Engineer: The target is the cyclic nucleotide-binding domain-containing protein from Geothermobacter hydrogeniphilus.

Target sequence: MMTSPADRISDLFYYLAEDDMAQLMSYFRFRHLPKGEILWREGEPSEFIAFVVSGKLEARKETEFKGKQVIIGVISDGSIVGDAAILDRRPVGATVLAMQDSALLCIAADDFDRLLEEQPILGMKLLKSMMLIMSTRMRHMAGRLAAIF

Starting minibinder: MSRARRLFEEAREVLRRPPTVEGNLEAFRLFYELDEEFRLHPDEIDPDDFDFDELLDDYDTFYRRLEEAMR

Predicted structure:
């Protein structure tokens, strides 16, 4: 059974009142990323954070062997893809591409700054959502590291 | 000391201070970079450098701190 994009967005921000959700969404843009397309390449300027509403993305880095890349992560629906560079504008650290047709909810770096300046309480609610996603991911990574050792 | 360990210690230091908007943004950036380090450089993580229960508790502490900032 396929979950609709609206249902997934509601799940990402389940703690927001309707008015807060509407205001927050005004800072975001939907983006379709077809299978095989690159969201960004390693070393490009960091311009936005994306929440994966549906689909599957893959992060890759160049190896020391020319022309060879390694897969460093899979980003599934309900996750974020982005770089801390939004806060300090450094280049993106990995190439990200769609492994299947994907729907993204994106906020540009300038719009993120504007949100924090204009509506700091709403901005903190966005940070909470991102923190929840990261906390969940860290629990999974810690479990994998503990199992290896 | 690995980059992940430095980021972890810096984030903990920020969390010891009373919360401010600026401090919450700083803590968020440090936790974001820590998450990125674990995700992008897992082979560089020394599991002996971390108590993972403590690490997860620090994430939860910051999460609750953000909840308080929304009130």
């Amino acid at each position: 059974m396929m979950t609709s994009p609206a249902d997934r967005i509601s799940d990402l921000f389940y703690y927001l009142a309707e008015d807060d959700m509407a205001q927050l969404m005004s800072y975001f843009r939907f983006r379709h990323l077809p299978k095989g397309e690159i969201l960004w390449r390693e070393g490009e300027p960091s311009e936005f954070i994306a929440f994966v509403v549906s689909g599957k993305l893959e992060a890759r880095k160049e190896t020391e062997f020319k022309g060879k890349q390694v897969i460093i992560g899979v980003i599934s629906d309900g996750s974020i893809v982005g770089d801390a560079a939004i806060l300090d504008r450094r280049p993106v650290g990995a190439t990200v591409l769609a492994m299947q047709d994907s729907a993204l909810l994106c906020i540009a770096a300038d719009d993120f700054d504007r949100l924090l300046e204009e509506q700091p309480i709403l901005g903190m609610k966005l940070l909470k959502s991102m923190m929840l996603i990261m906390s969940t991911r860290m629990r999974h990574m810690a479990g994998r590291l503990a199992a290896i050792f | 000391m690995s980059r992940a360990r430095r980021l972890f210690e810096e984030a903990r230091e920020v969390l010891r201070r009373p919360p401010t908007v600026e401090g919450n943004l700083e803590a968020f950036r440090l936790f974001y970079e820590l998450d990125e380090e674990f995700r992008l450089h897992p082979d560089e993580i020394d599991p002996d450098d971390f108590d993972f229960d403590e690490l997860l508790d620090d994430y939860d502490t910051f999460y609750r701190r953000l909840e308080e900032a929304m009130r």

Analyst: Every structure and binding outcome here is a computed prediction, not a measurement.

Engineer: The first mutant combines L25I and R39M in the binder's second helix. L25 touches target L116, and R39 lies against target R137. What happens?

Analyst: It outperforms the start in silico by a wide margin, so both mutations are kept. I25 still touches L116, and M39 rests against R137 without a positive charge. Relief of that repulsion is a plausible cause, though neither mutation is tested alone.

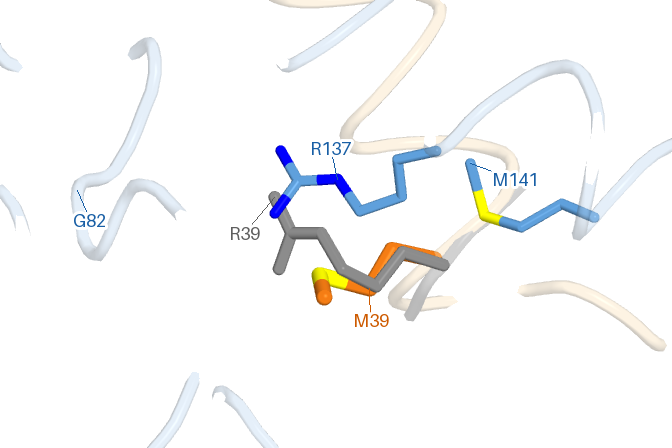
R39M is shown near target R137 and M141, with the old side chain gray, the new one orange and target residues blue. In every panel, a dashed line is a polar contact in that particular model; a bond that most other predictions lack is treated as absent in the text.

Engineer: What about D35W? Binder D35 touches target M134 and forms a salt bridge with R137.

Analyst: It is predicted to be strongly deleterious and is dropped. The binder has no reliable modelled placement, so new contacts are unknown. Tryptophan cannot make the salt bridge and may be too bulky here.

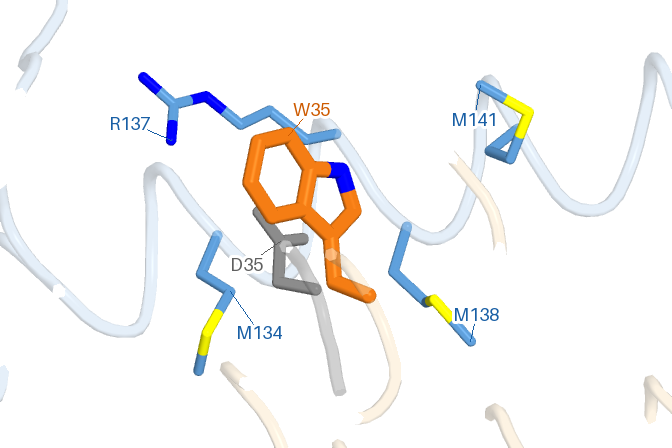
D35W is shown with target M134, R137, M138 and M141.

Engineer: In the binder's third helix, L56 lies against target M138 and R139. How does L56I do?

Analyst: It is predicted to be neutral, and leucine stays. Isoleucine reaches the same residues, suggesting that either shape serves.

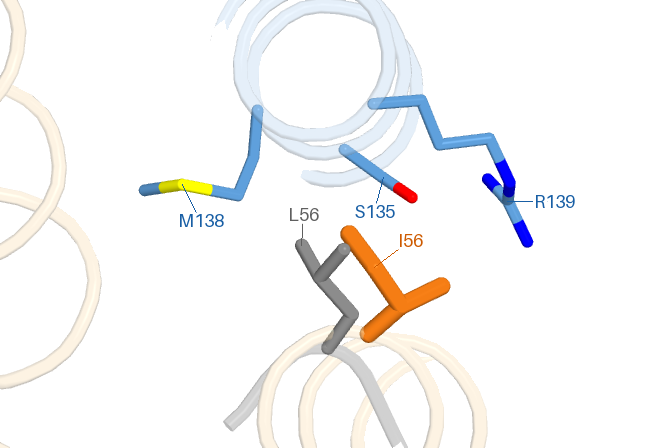
L56I is shown with target S135, M138 and R139.

Engineer: And F38Y, where the binder's ring meets target M138, M141 and L145?

Analyst: That mutant is inferior by the score and is set aside. Tyrosine keeps M138 and M141 but loses L145, as does binder I45. The added hydroxyl probably suits this nonpolar patch poorly.

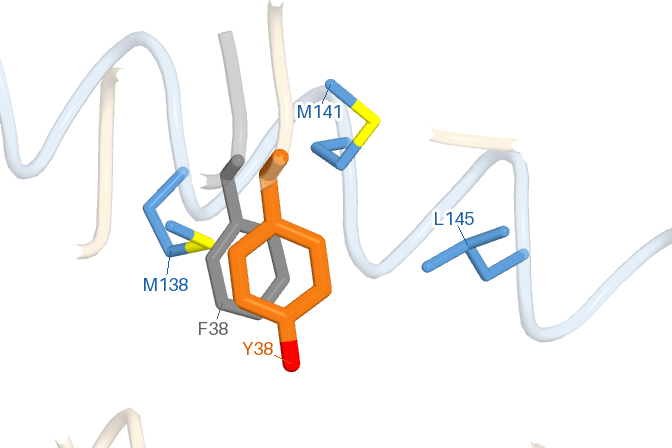
F38Y is shown with target M138, M141 and L145.

Engineer: Take L40F with L56F. Binder L40 touches target I72 and G93, while L56 meets M138 and R139.

Analyst: The pair is predicted to be beneficial and joins the best design so far. F40 adds target A94 and a backbone hydrogen bond to K61, and F56 adds A142. Target R90 trades its salt bridge with binder E36 for one with E37. The larger rings may fill spare room, but their contributions cannot be separated.

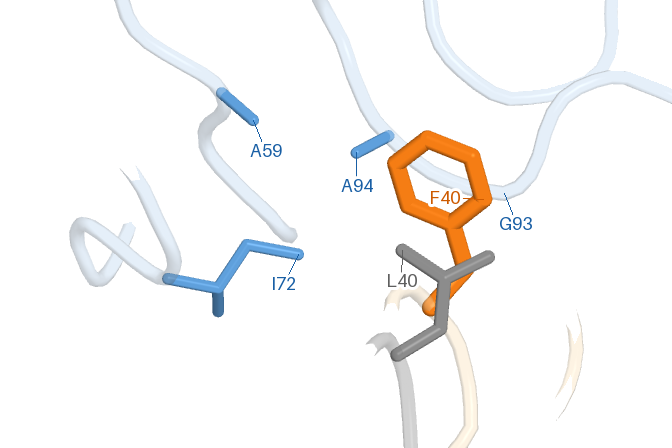
L40F is shown with target A59, I72, G93 and A94.

Engineer: Binder Y32 sits among target I49, D83, I86, M130 and M134, hydrogen bonding to the backbone of G82. What does Y32F do?

Analyst: It comes out level by the score, so tyrosine remains. Phenylalanine loses the hydrogen bond, I86 and M130, but picks up target I80 and A84. The ring seems to matter more than the hydroxyl.

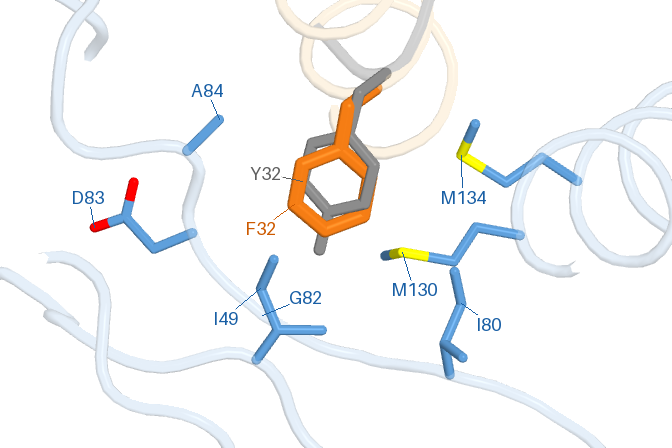
Y32F is shown with target I49, I80, G82, D83, A84, M130 and M134.

Engineer: How about F28R with M39D? Binder F28 nestles among target F112, L127, M130, M131 and M134, and M39 touches R137 and M141.

Analyst: This mutant underperforms badly in silico and is discarded. No trustworthy binding arrangement emerges. Burying arginine in an oily pocket is probably costly, although M39D may share the blame.

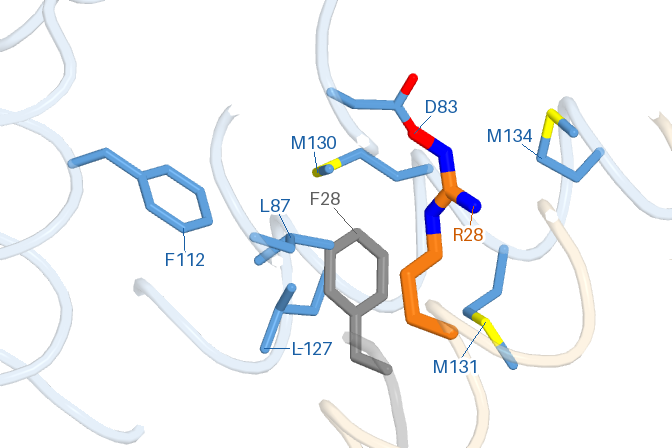
F28R is shown with target L87, F112, L127, M130, M131 and M134.

Engineer: Consider D35E with F40E. Binder D35 touches target M134 and pairs with R137, while F40 contacts I72, G93, A94 and K61.

Analyst: Together they are predicted to be deleterious, and neither is kept. E35 preserves the salt bridge but shifts from M134 to target M141. E40 touches only K61. Losing the ring's nonpolar contacts may explain the decline, though D35E could contribute.

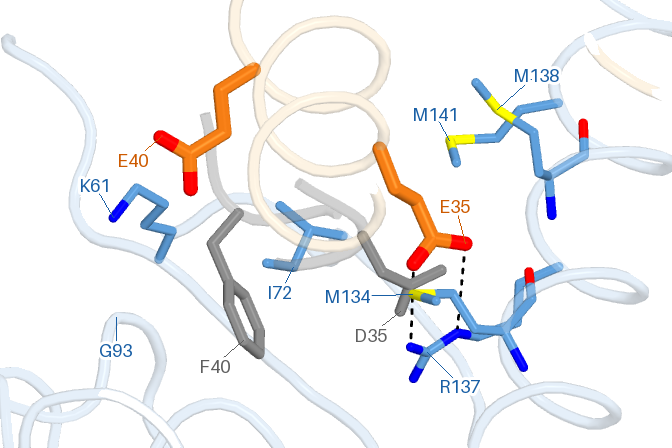
D35E and F40E are shown with target K61, I72, G93, M134, R137 and M141.

Engineer: And E37I with F40Q? Binder E37 forms a salt bridge with target R90, and F40 has those same contacts around I72.

Analyst: The combination is inferior by the score and is not adopted. I37 finds no lasting partner, Q40 retains only I72, and binder H41 loses its hydrogen bond to R90. Either the lost charge pair or the lost ring could be responsible.

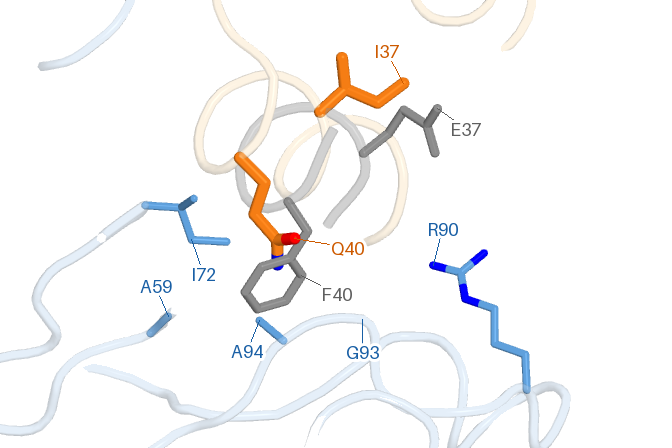
F40Q and E37I are shown with target I72, R90, G93 and A94.

Engineer: Binder E67, in the third helix, lies along target K128 and forms a salt bridge with it. What does E67W give?

Analyst: A large drop by the score, so glutamate stays. Tryptophan still touches K128 but cannot pair with its charge. Binder L66 also loses K128, and A69 loses target M124, suggesting that the bulk disturbs neighbouring packing.

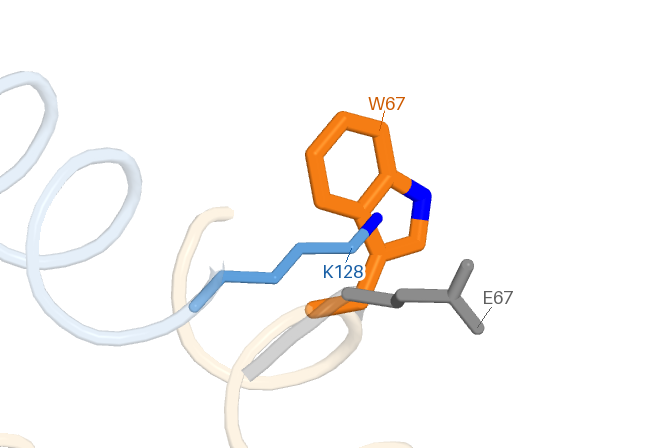
E67W is shown with target K128.

Engineer: Next door, binder L66 contacts target L127, K128 and M131. How does L66I fare?

Analyst: It is predicted to be highly deleterious and is rejected. Isoleucine keeps L127 and K128 but exchanges M131 for target M124. Branching near the backbone may fit poorly here, though that modest contact change hardly explains so large an effect.

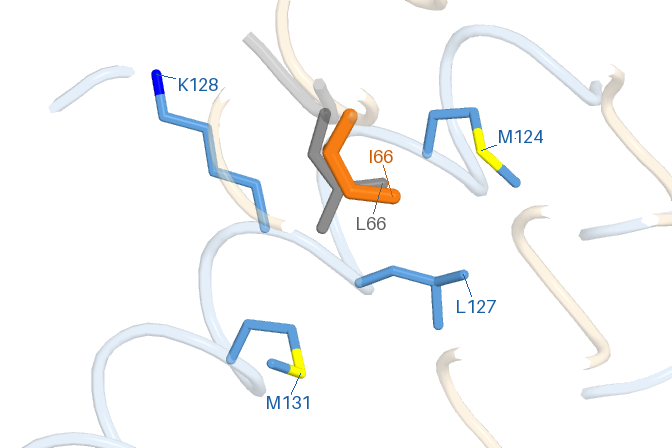
L66I is shown with target M124, L127, K128 and M131.

Engineer: What about M70I? Binder M70, near the chain's end, touches target M124, K125 and K128.

Analyst: It outperforms the best design so far in silico and is carried forward. I70 keeps M124 and K125 but lets go of K128. Elsewhere, binder P47 gains target L145, and binder R29 loses a salt bridge with target D113. A less flexible side chain may help, but the contacts offer no clear reason.

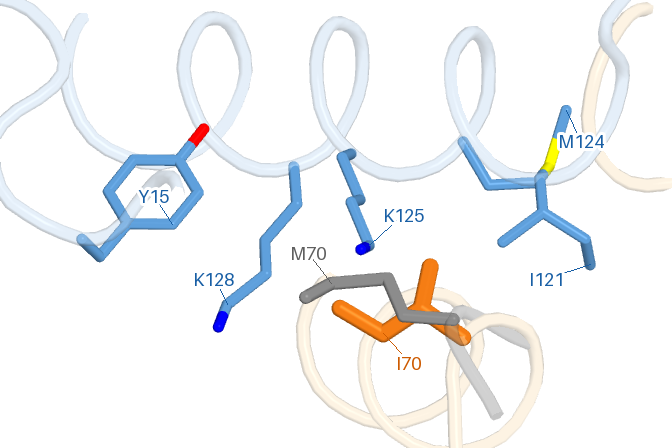
M70I is shown with target I121, M124, K125 and K128.

Engineer: Now F38V with F52M. Binder F38 covers target M138, M141 and L145, and F52 touches A142.

Analyst: The mutant underperforms in silico, so both phenylalanines stay. V38 loses M141, M52 moves from A142 to M138 and L145, and binder I45 loses L145. The replacements probably cover this target helix less well, with neither singled out.

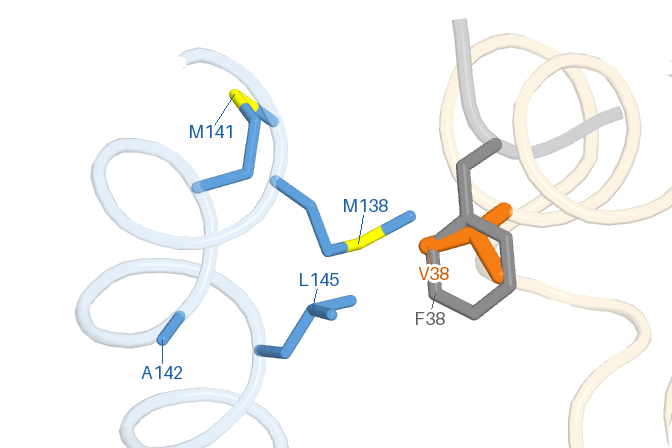
F38V is shown with target M138, M141, A142 and L145.

Engineer: What does Y32F do with I70 in place? Binder Y32 still bonds to the target's G82 backbone and touches I49, I80, D83, A84, M130 and M134.

Analyst: It is again predicted to be neutral, and tyrosine is retained. F32 gives up the hydrogen bond, I80, A84 and M130, while binder E36 gains a hydrogen bond to the D83 backbone. The hydroxyl again looks dispensable.

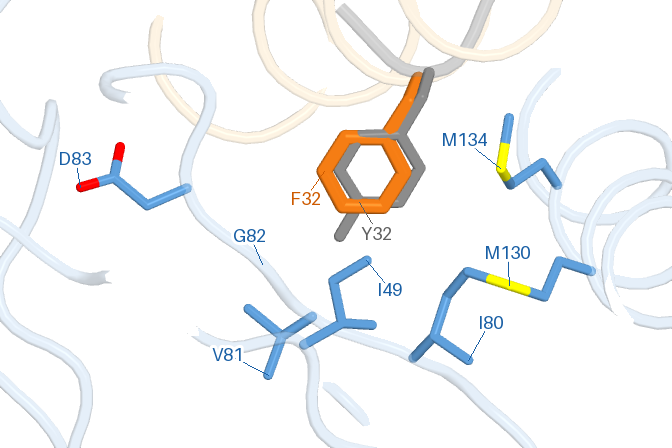
Y32F is shown with target I49, I80, G82, D83, M130 and M134.

Engineer: And L34F with Y59K? Binder L34 only grazes target M138, while Y59 rests on M131, M134, S135 and M138.

Analyst: The pair is inferior by the score and goes no further. The binder shifts position, with F34 against M138 and K59 meeting target Y15 instead. Binder Y32 loses its bond to target G82. Removing the ring from the methionine patch is a likely cause, but L34F may play a part.

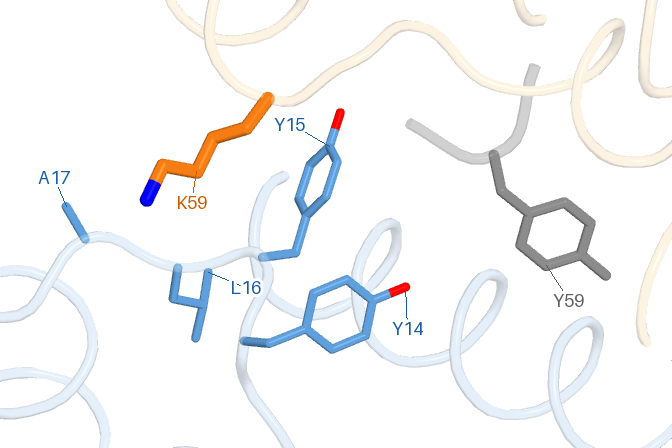
Y59K is shown with target Y14, Y15, L16 and A17, with the old binder laid onto the new pose.

Engineer: Binder F62, in the third helix, touches target M131. What comes of F62L?

Analyst: It is superior by the score and is kept. Leucine still meets M131, although binder F31 no longer does. Binder R29 regains its salt bridge with target D113 and hydrogen bonds to the I86 backbone. The smaller side chain may let the helices settle more favorably.

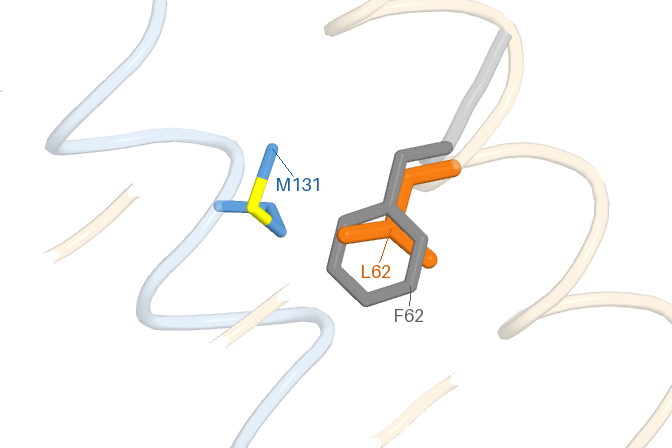
F62L is shown with target M131.

Engineer: How about E36D with F38M? Binder E36 sits against the like charge of target D83, and F38 spans M138, M141 and L145.

Analyst: They are predicted to be deleterious and are left out. D36 remains beside D83, so the repulsion presumably persists. M38 loses L145, and binder R29 loses its bond to target I86. Poorer coverage at position 38 would fit its other substitutions, but E36D is not tested separately.

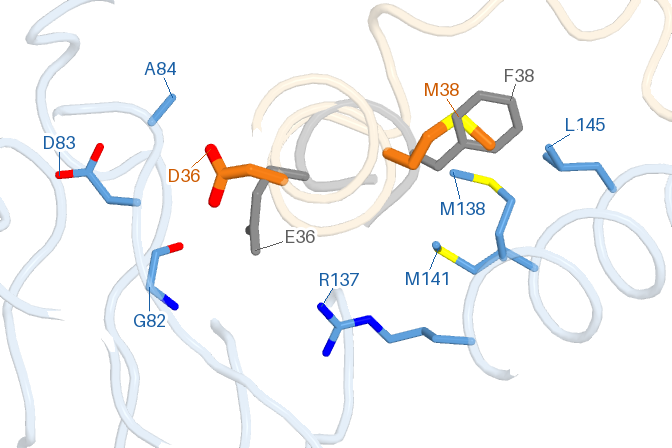
F38M and E36D are shown with target D83, M138, M141 and L145.

Engineer: Which design is best overall?

Analyst: The one carrying L25I, R39M, L40F, L56F, F62L and M70I. It is far superior to the start by the score, and its interface is predicted with confidence.

Final sequence: MSRARRLFEEAREVLRRPPTVEGNIEAFRLFYELDEEFMFHPDEIDPDDFDFDELFDDYDTLYRRLEEAIR

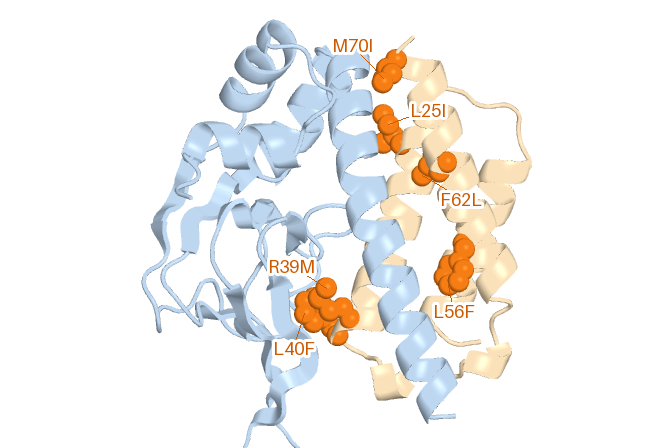
The whole final complex is shown with the target pale blue, the binder pale orange and side chains that differ from the start as orange spheres.

Engineer: What does this target want from a binder?

Analyst: The predictions favor well-fitted nonpolar side chains along the target's methionine-rich helical surface, from M124 to L145. On the binder, that means aromatic rings at 28, 38 and 59, leucine at 62 and 66, and isoleucine at 70. Position 32 takes tyrosine or phenylalanine. Phenylalanines at 40, beside target I72, and at 56 are favored as a pair, as are I25 and an uncharged M39 beside target R137.

Around that core, they favor acids facing the target's basic residues: binder D35 with R137, E67 with K128 and, less certainly, E37 with R90.

They disfavor tryptophan at 35 or 67, tyrosine at 38 and isoleucine at 66. Charged or polar replacements for the rings at 28, 40 and 59 also look best avoided, though that evidence comes only from paired mutations.